The target is an HTH arsR-type domain-containing protein from Bacillota.

Target sequence: MKEVHILNSLEEINIVSDPIRLKIIMTLGTSPKNAQDLSDAIGVSRSKIHYHLKILEQNKIIEVVDTELINGITQKYFLPVAKAFIPNSEIFNKNVEEKVFSFKISGKSYKSFEKELNDLIKKYSQNDDTQESFQVQIYKLS

Starting minibinder sequence: QKQEISEEQREQLIEFLARLIKALRENPGNYGVDAFAKDLENQIRRYYGAEVAREILEEAEKRL

This is the structural model for those sequences.
């Protein structure tokens, strides 16, 4: 499970933000569950859960991480592909090129990292009329 | 400067934020959904301006 998955269209935002599909993603968390588990936890029919799981899987929002054969029927166990889902800024502004970096770091190391990042930015930043403008944002996910 | 927002886009963004905020109220502390909501709000503010973002949030909260 990666830290961030990027959503690249308004349709993908709609898919992930659907009330039932959001409940599925939040209920899964880091614990693999099958359709029956999700039906029990969320309180909607297994048939509705299957419908939403199919949409999430087809759009690569969740993935099958285990299977079990019970009475000749495969039971699929799912997890989300990431801990967070973030819209690509290009959805709203076609002139923005975006690179996304995901990482894990301790609070102590982050302070040193932030200082080094600021120093690196300063090193390459110059007062020159030919400069392009860039922005860095860091979100703490946990 | 700031782009004009269509009524269709405005309605979609209100709906998306309402869904995310409601989910957070029902499951506080879900960092993934919190990050999604905050980032979406920040992008609306950046792209359409602070006044439009505030209006969209107000409308989203009315739907909760």
């Amino acid at each position: 499970m990666k830290e961030v998955h990027i959503l690249n269209s308004l349709e993908e935002i709609n898919i992930v933000s659907d009330p039932i599909r959001l409940k599925i993603i939040m209920t899964l968390g880091t614990s693999p569950k099958n359709a029956q588990d999700l039906s029990d936890a969320i309180g909607v029919s297994r048939s509705k859960i299957h419908y939403h799981l199919k949409i999430l899987e087809q759009n690569k929002i969740i993935e099958v991480v285990d299977t079990e054969l019970i009475n000749g029927i495969t039971q699929k166990y799912f997890l989300p592909v990431a801990k967070a889902f973030i819209p690509n800024s290009e959805i709203f502004n076609k002139n923005v090129e975006e690179k996304v970096f995901s990482f894990k770091i301790s609070g102590k190391s982050y302070k040193s990292f932030e200082k080094e990042l600021n120093d690196l930015i300063k090193k390459y930043s110059q007062n020159d009329d030919t400069q392009e403008s860039f922005q860095v944002q860091i979100y703490k996910l946990s | 400067q700031k782009q004009e927002i269509s009524e269709e886009q405005r309605e979609q963004l209100i709906e998306f934020l309402a869904r995310l905020i409601k989910a957070l109220r029902e499951n506080p502390g879900n960092y993934g959904v919190d990050a999604f909501a905050k980032d979406l709000e920040n992008q609306i503010r950046r792209y359409y301006g602070a006044e439009v973002a505030r209006e969209i949030l107000e409308e989203a909260e009315k739907r909760l």

Nothing here is measured in the laboratory: the structures and all effects on binding are computed predictions.

## Mutant 1: F36G

F36G is predicted to weaken binding greatly relative to the starting design, our first baseline. Phe36, on the binder's second helix, rests against the target's Leu7, Ile13, Val16 and Pro87. Glycine has no side chain to cover this nonpolar patch, and it also tends to destabilize helices. Either effect could explain why the mutant cannot be placed reliably on the target.

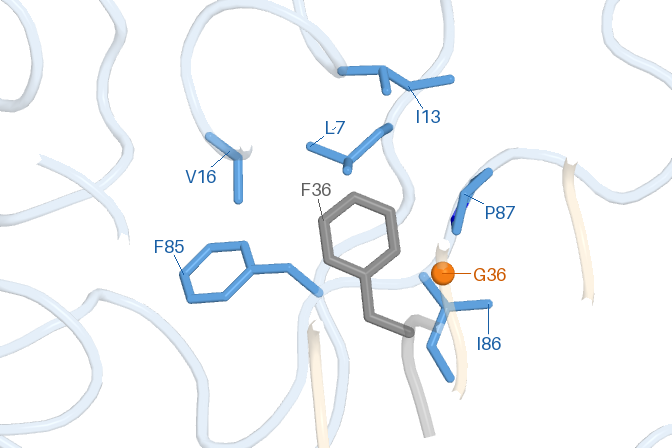
F36G, with the old side chain in gray, the new residue in orange and target residues, including Leu7, Ile13, Val16 and Pro87, in blue. Only one of the repeated predictions is pictured each time, with dashes for its possible hydrogen bonds; the text counts only contacts that most of the models share.

## Mutant 2: V33A

With V33A, predicted binding is sharply reduced. Val33 lies early in the binder's second helix and meets the target's Met26, whereas the alanine mutant has no dependable bound arrangement. Alanine suits a helix well, so the likelier problem is that its methyl group offers too little surface to the methionine.

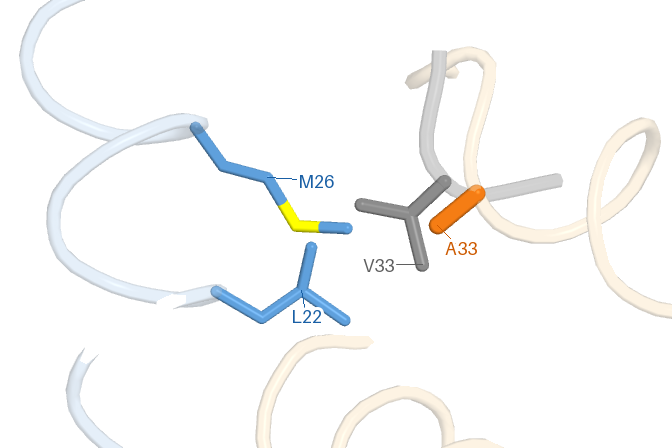
V33A beside the target's Leu22 and Met26.

## Mutant 3: Q43R

The substitution Q43R greatly reduces predicted binding. From the second helix, the binder's Gln43 hydrogen-bonds to the backbone of target Pro87 and lies against Ser89 and Phe92. Arginine can also donate hydrogen bonds, but it is longer and charged, and may not fit the same geometry. No convincing complex emerges.

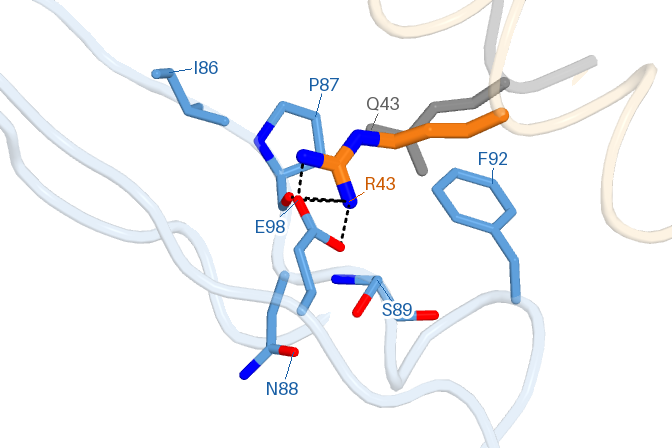
Q43R near the target's Pro87, Ser89, Phe92 and Glu98.

## Mutant 4: Q43I

Q43I, at the same position, is predicted to weaken binding severely. Isoleucine could offer nonpolar contact to target Phe92, but its side chain cannot hydrogen-bond to Pro87, and the binder's placement becomes uncertain. Taken with the arginine result, this suggests that the site needs both the size and the neutral amide of glutamine.

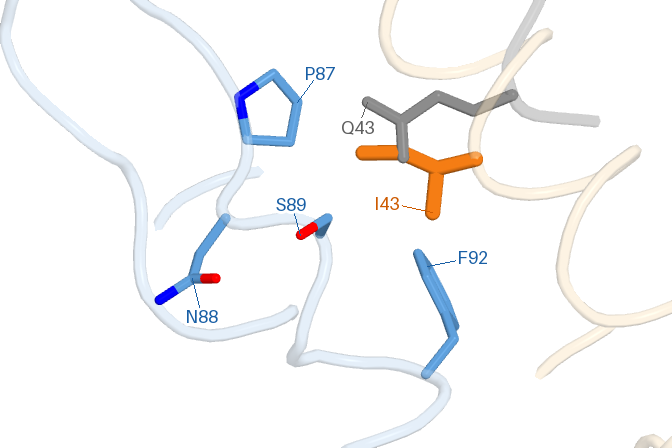
Q43I with the target's Pro87, Asn88, Ser89 and Phe92.

## Mutant 5: R19Q

For R19Q, predicted binding is much reduced. Arg19, on the binder's first helix, hydrogen-bonds to the target's Asn14 and Ser17 and runs along Ser17, Asp18 and Pro19. The glutamine mutant has no well-defined position on the target. The shorter side chain may fail to span these partners, and it gives up a positive charge near an acidic residue.

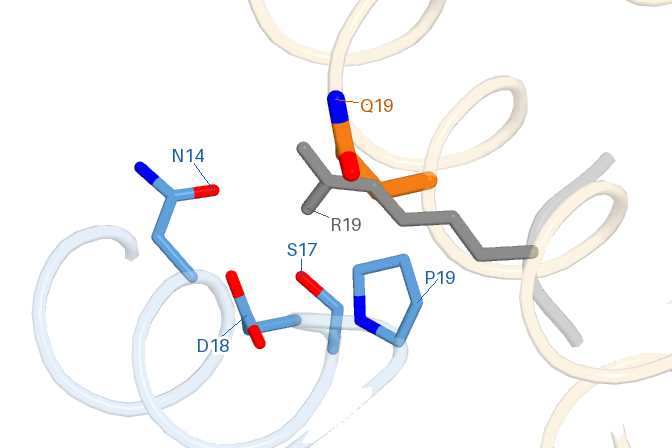
R19Q alongside the target's Asn14, Ser17, Asp18 and Pro19.

## Mutant 6: V33L

V33L brings a large reduction in predicted binding. Leucine keeps the nonpolar character that lets valine sit against target Met26, yet it yields no trustworthy complex. Since both a smaller and a larger side chain fare poorly, this position probably selects for valine's compact, branched shape.

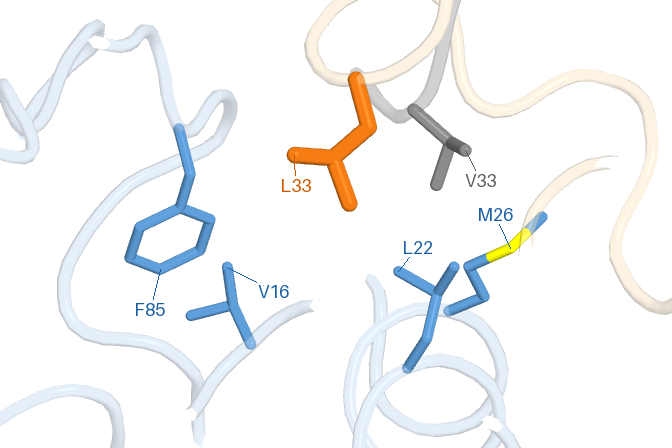
V33L among the target's Val16, Leu22, Met26 and Phe85.

## Mutant 7: G32K

Introducing G32K is predicted to weaken binding substantially. Gly32, near the start of the binder's second helix, only grazes the target's Lys83 and Ala84. With lysine there, the bound arrangement is unresolved. A long side chain may lack room, and its charge may be unwelcome beside Lys83. A glycine with little contact can matter because it allows a close approach.

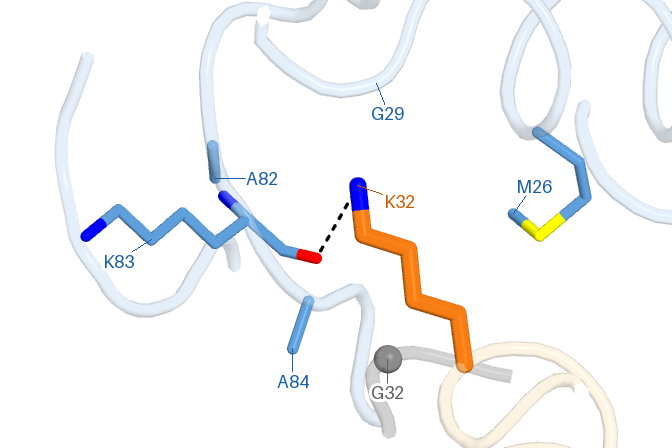
G32K near the target's Met26, Gly29, Lys83 and Ala84.

## Mutant 8: Y48I

With Y48I, predicted binding is greatly reduced. The binder's Tyr48, on the second helix, makes only marginal contact with target Phe92, yet the isoleucine mutant cannot be positioned with confidence. That contact does not explain so large an effect. The tyrosine may instead support the binder's own fold.

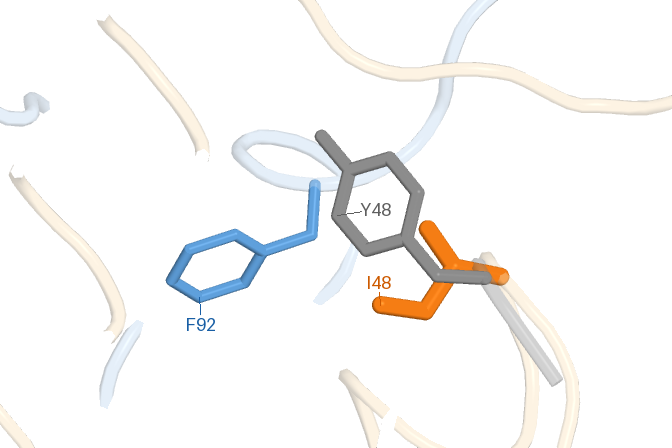
Y48I next to the target's Phe92.

## Mutant 9: E26T

E26T is predicted to weaken binding by a wide margin. Glu26, at the end of the binder's first helix, just brushes target Lys23, and threonine leaves no reliable complex to inspect. Opposite charges attract without close packing, so losing the negative charge is a possible cause. The starting design remains the baseline.

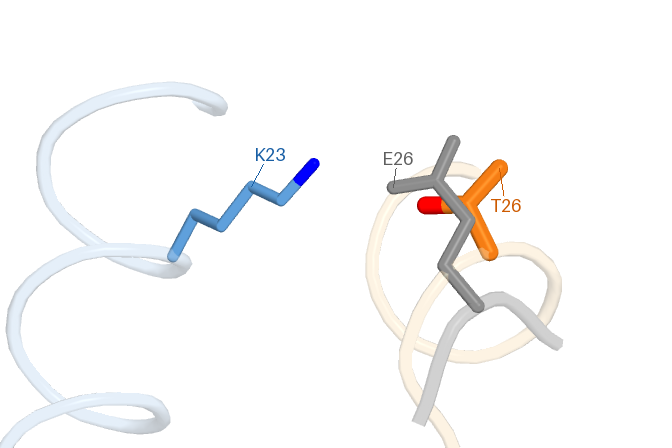
E26T beside the target's Lys23.

## Mutant 10: L13F

With L13F, predicted binding is improved. Leu13, on the binder's first helix, contacts target Phe92, and phenylalanine keeps that contact while also reaching Leu10. The larger ring plausibly fills the space between these nonpolar residues better. Elsewhere, binder Gln3 gains a hydrogen bond to the backbone of target Phe92, and binder Gln43 gains one to target Ser89. This mutant becomes the baseline, so L13F is carried forward.

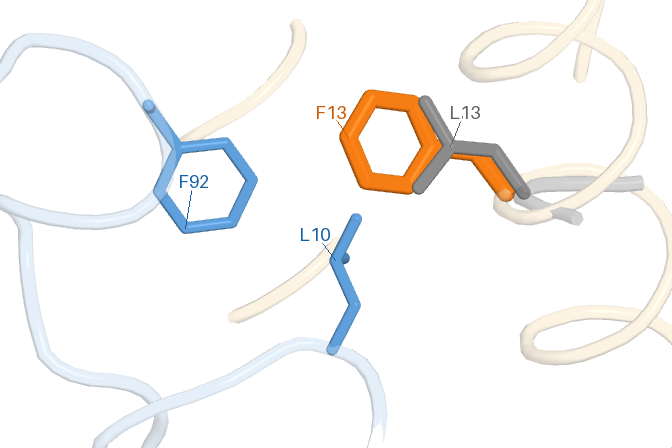
L13F with the target's Leu10 and Phe92.

## Mutant 11: Q12G

Adding Q12G to the new baseline sharply reduces predicted binding. The binder's Gln12 has only a glancing contact with target Leu10, too little to explain why the mutant lacks a credible bound position. Because the residue lies within the first helix, glycine's flexibility may loosen the segment that presents the binder's Phe13 and Phe16.

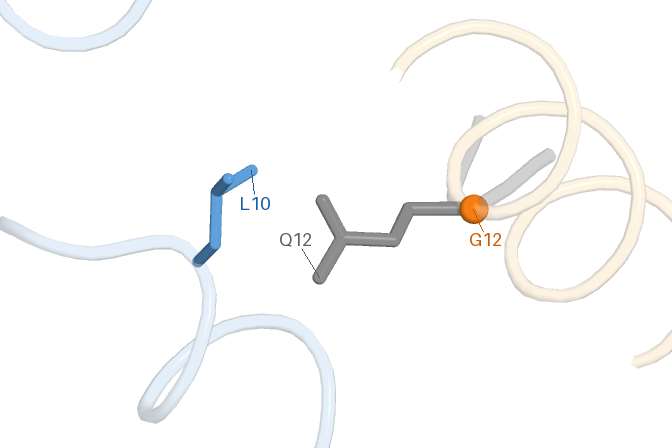
Q12G laid onto the baseline's pose, near the target's Leu10.

## Mutant 12: F13K

F13K is predicted to weaken binding severely. The ring lying against the target's Leu10 and Phe92 gives way to a flexible, charged side chain, and no clear binding mode remains. Burying a charge without a partner is costly. Phenylalanine outperforms leucine here and lysine does poorly, which suggests a preference for nonpolar bulk.

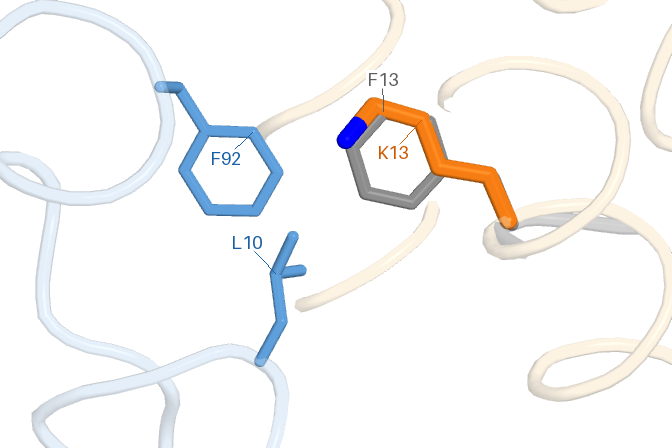
F13K superimposed on the baseline's pose, with the target's Leu10 and Phe92.

## Mutant 13: R19Q

When R19Q is made in the baseline carrying Phe13, predicted binding is again greatly reduced. Here the binder's Arg19 hydrogen-bonds to target Asn14 and Ser17 and rests on Ser17 and Pro19, while glutamine leaves the complex uncertain. The gain at position 13 apparently cannot make up for losing arginine's reach and charge.

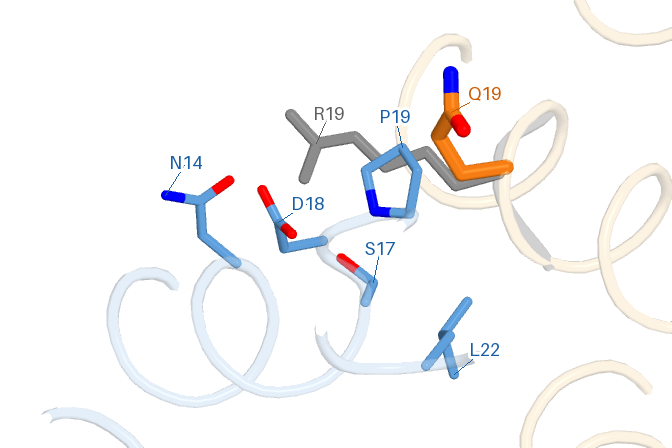
R19Q overlaid on the baseline's pose, by the target's Asn14, Ser17, Asp18 and Pro19.

## Mutant 14: R46P

R46P reduces predicted binding drastically. Arg46, on the binder's second helix, leans against target Gln135 and hydrogen-bonds to it. Proline cannot form that bond, and it lacks the backbone amide hydrogen that a continuing helix needs. The mutant has no reliable placement, and this substitution cannot separate a lost contact from a disrupted helix.

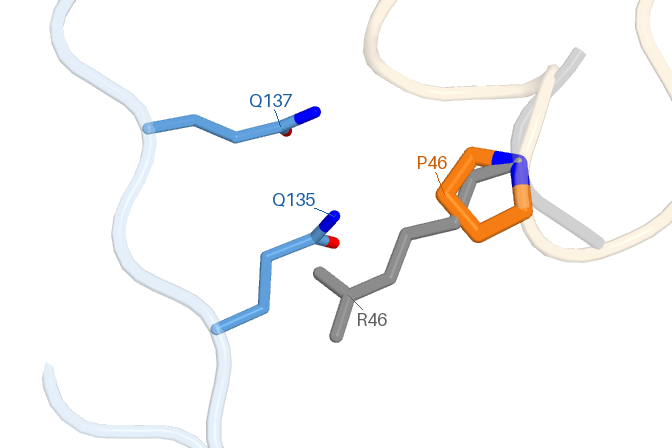
R46P laid onto the baseline's pose, beside the target's Gln135 and Gln137.

## Mutant 15: F16I

For F16I, predicted binding is reduced. Phe16, on the binder's first helix, covers the target's Ile13 and Asn14, whereas isoleucine reaches only Ile13. The hydrogen bonds from binder Arg19 to target Ser17 and from binder Gln43 to target Ser89 disappear, as does the packing of binder Arg46 against target Gln135. Binder Gln3 does gain a hydrogen bond to target Asn93. These scattered changes suggest that the broad ring helps seat the whole binder.

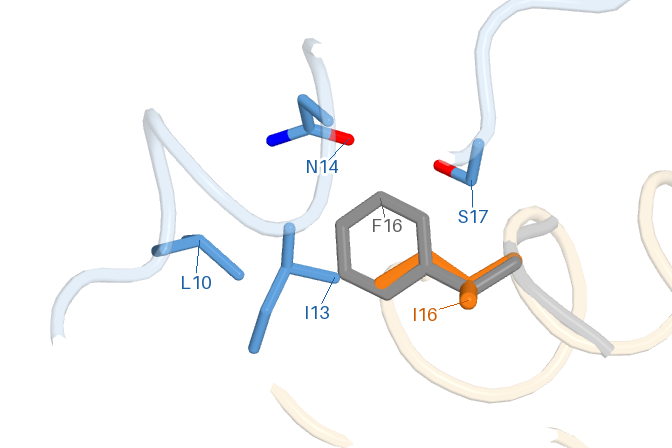
F16I among the target's Leu10, Ile13, Asn14 and Ser17.

## Mutant 16: E26Q

E26Q is predicted to weaken binding greatly. Glutamine nearly matches glutamate's shape but is neutral, and the light contact with target Lys23 gives way to an unresolved complex. Threonine and glutamine both remove the negative charge, which fits an electrostatic role for the binder's Glu26, although so faint a contact does not establish one.

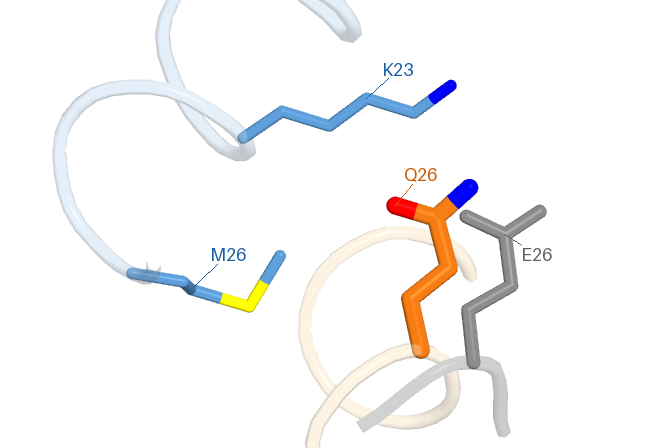
E26Q superimposed on the baseline's pose, near the target's Lys23 and Met26.

## Mutant 17: Y31V

Y31V leaves predicted binding essentially unchanged. At the start of the binder's second helix, Tyr31 contacts the target's Lys83, Leu141 and Ser142. Valine loses Lys83 but retains the others, at the very end of the target sequence, so the ring and hydroxyl seem dispensable. The baseline keeps tyrosine.

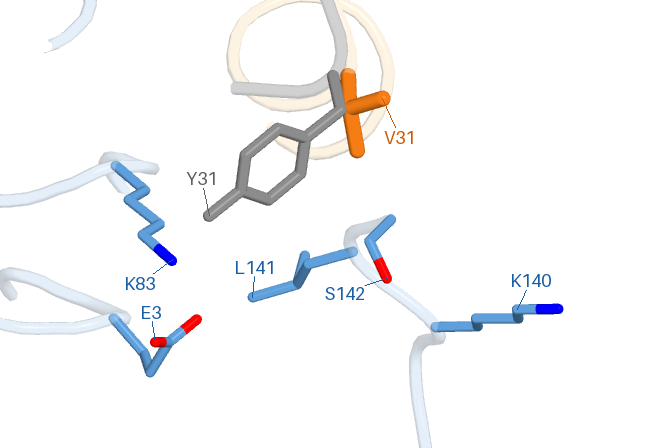
Y31V with the target's Lys83, Leu141 and Ser142.

## Mutant 18: D39S

D39S is predicted to strengthen binding. In the baseline, Asp39 on the binder's second helix lies against the target's Ile86 and Tyr139. Serine touches only Ile86, and binder Arg46 also loses its packing against target Gln135, so the contacts do not explain the gain. One possibility is that a small, neutral side chain is easier to shield from water beside Ile86 than a carboxylate is. D39S joins L13F in the baseline.

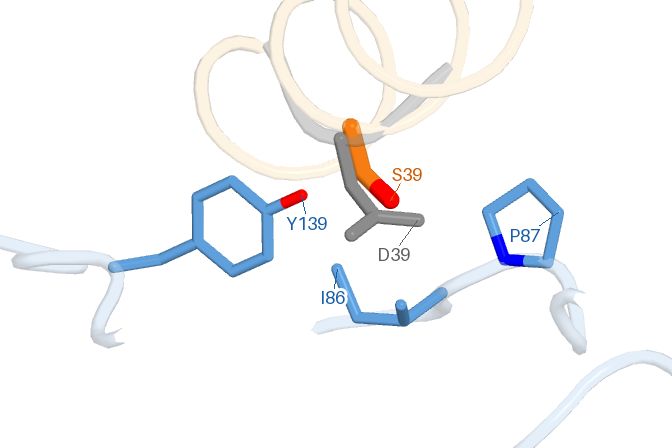
D39S beside the target's Ile86, Pro87 and Tyr139.

## Mutant 19: Y47N

With Y47N, predicted binding is reduced. Tyr47, late in the binder's second helix, spreads across the target's Ser89, Phe92, Asn93 and Val96, while asparagine scarcely reaches Asn93. The small amide probably cannot replace the ring's surface.

The binder also appears to shift. Its Ala23, Tyr31 and Ala35 gain contacts with the target's Leu22, Lys140 and Tyr139, respectively. Meanwhile, its Leu20 and Ser39 part from target Leu22 and Ile86, and its Gln3 loses the hydrogen bond to the backbone of target Phe92. Tyr47 is retained.

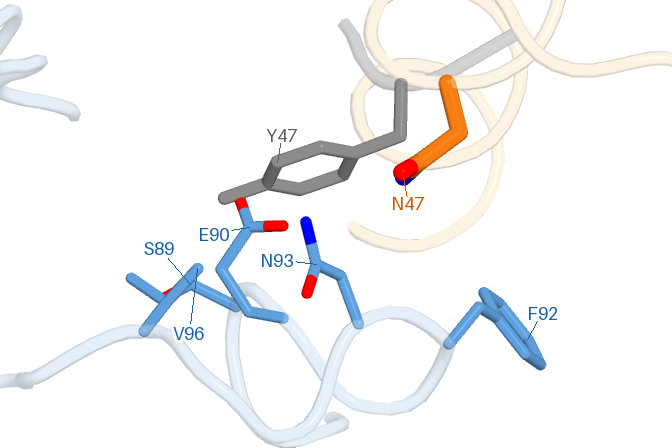
Y47N near the target's Ser89, Phe92, Asn93 and Val96.

## The final design

The best design overall carries L13F and D39S. Its interface is modelled with confidence, and its predicted binding is greatly improved over that of the starting design.

Final sequence: QKQEISEEQREQFIEFLARLIKALRENPGNYGVDAFAKSLENQIRRYYGAEVAREILEEAEKRL

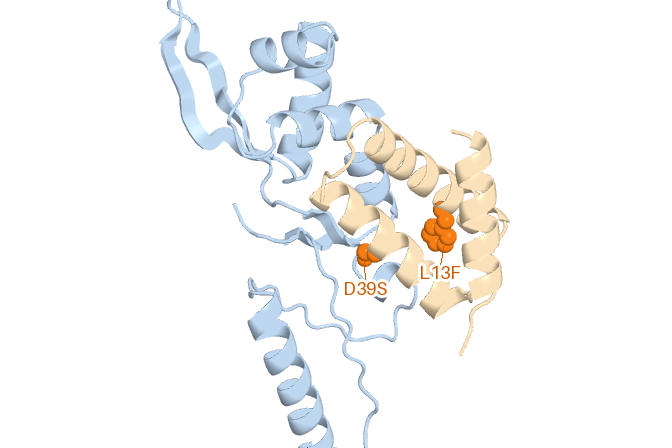
The final complex, with the target in pale blue, the binder in pale orange and the side chains from L13F and D39S as orange spheres.

## What this target wants from a binder

The predictions favor aromatic side chains over the target's nonpolar patches: binder Phe36 against Leu7, Ile13, Val16 and Pro87, binder Phe16 against Ile13, and binder Phe13 and Tyr47 around Phe92. Beside target Met26, they favor valine at binder position 33 over both alanine and leucine. The binder's Leu20, Ala23 and Leu40 add nonpolar contacts, but no mutant tests them.

Among the binder's polar residues, the predictions favor Arg19 for reaching target Asn14 and Ser17, and Gln43 for hydrogen bonding near target Ser89. Binder Arg46 bonds to target Gln135 and Gln137, though proline is the only alternative tried. Small, neutral serine is preferred to aspartate at position 39, while position 31 accepts tyrosine or valine.

The changes to avoid, on these predictions, are shrinking the rings at binder positions 16, 36 and 47, putting lysine at 13, and introducing glycine or proline within the helices. Light contact is also no guarantee that a position is free to vary: the predictions favor keeping the binder's Gln12, Glu26, Gly32 and Tyr48, even though they hardly meet the target.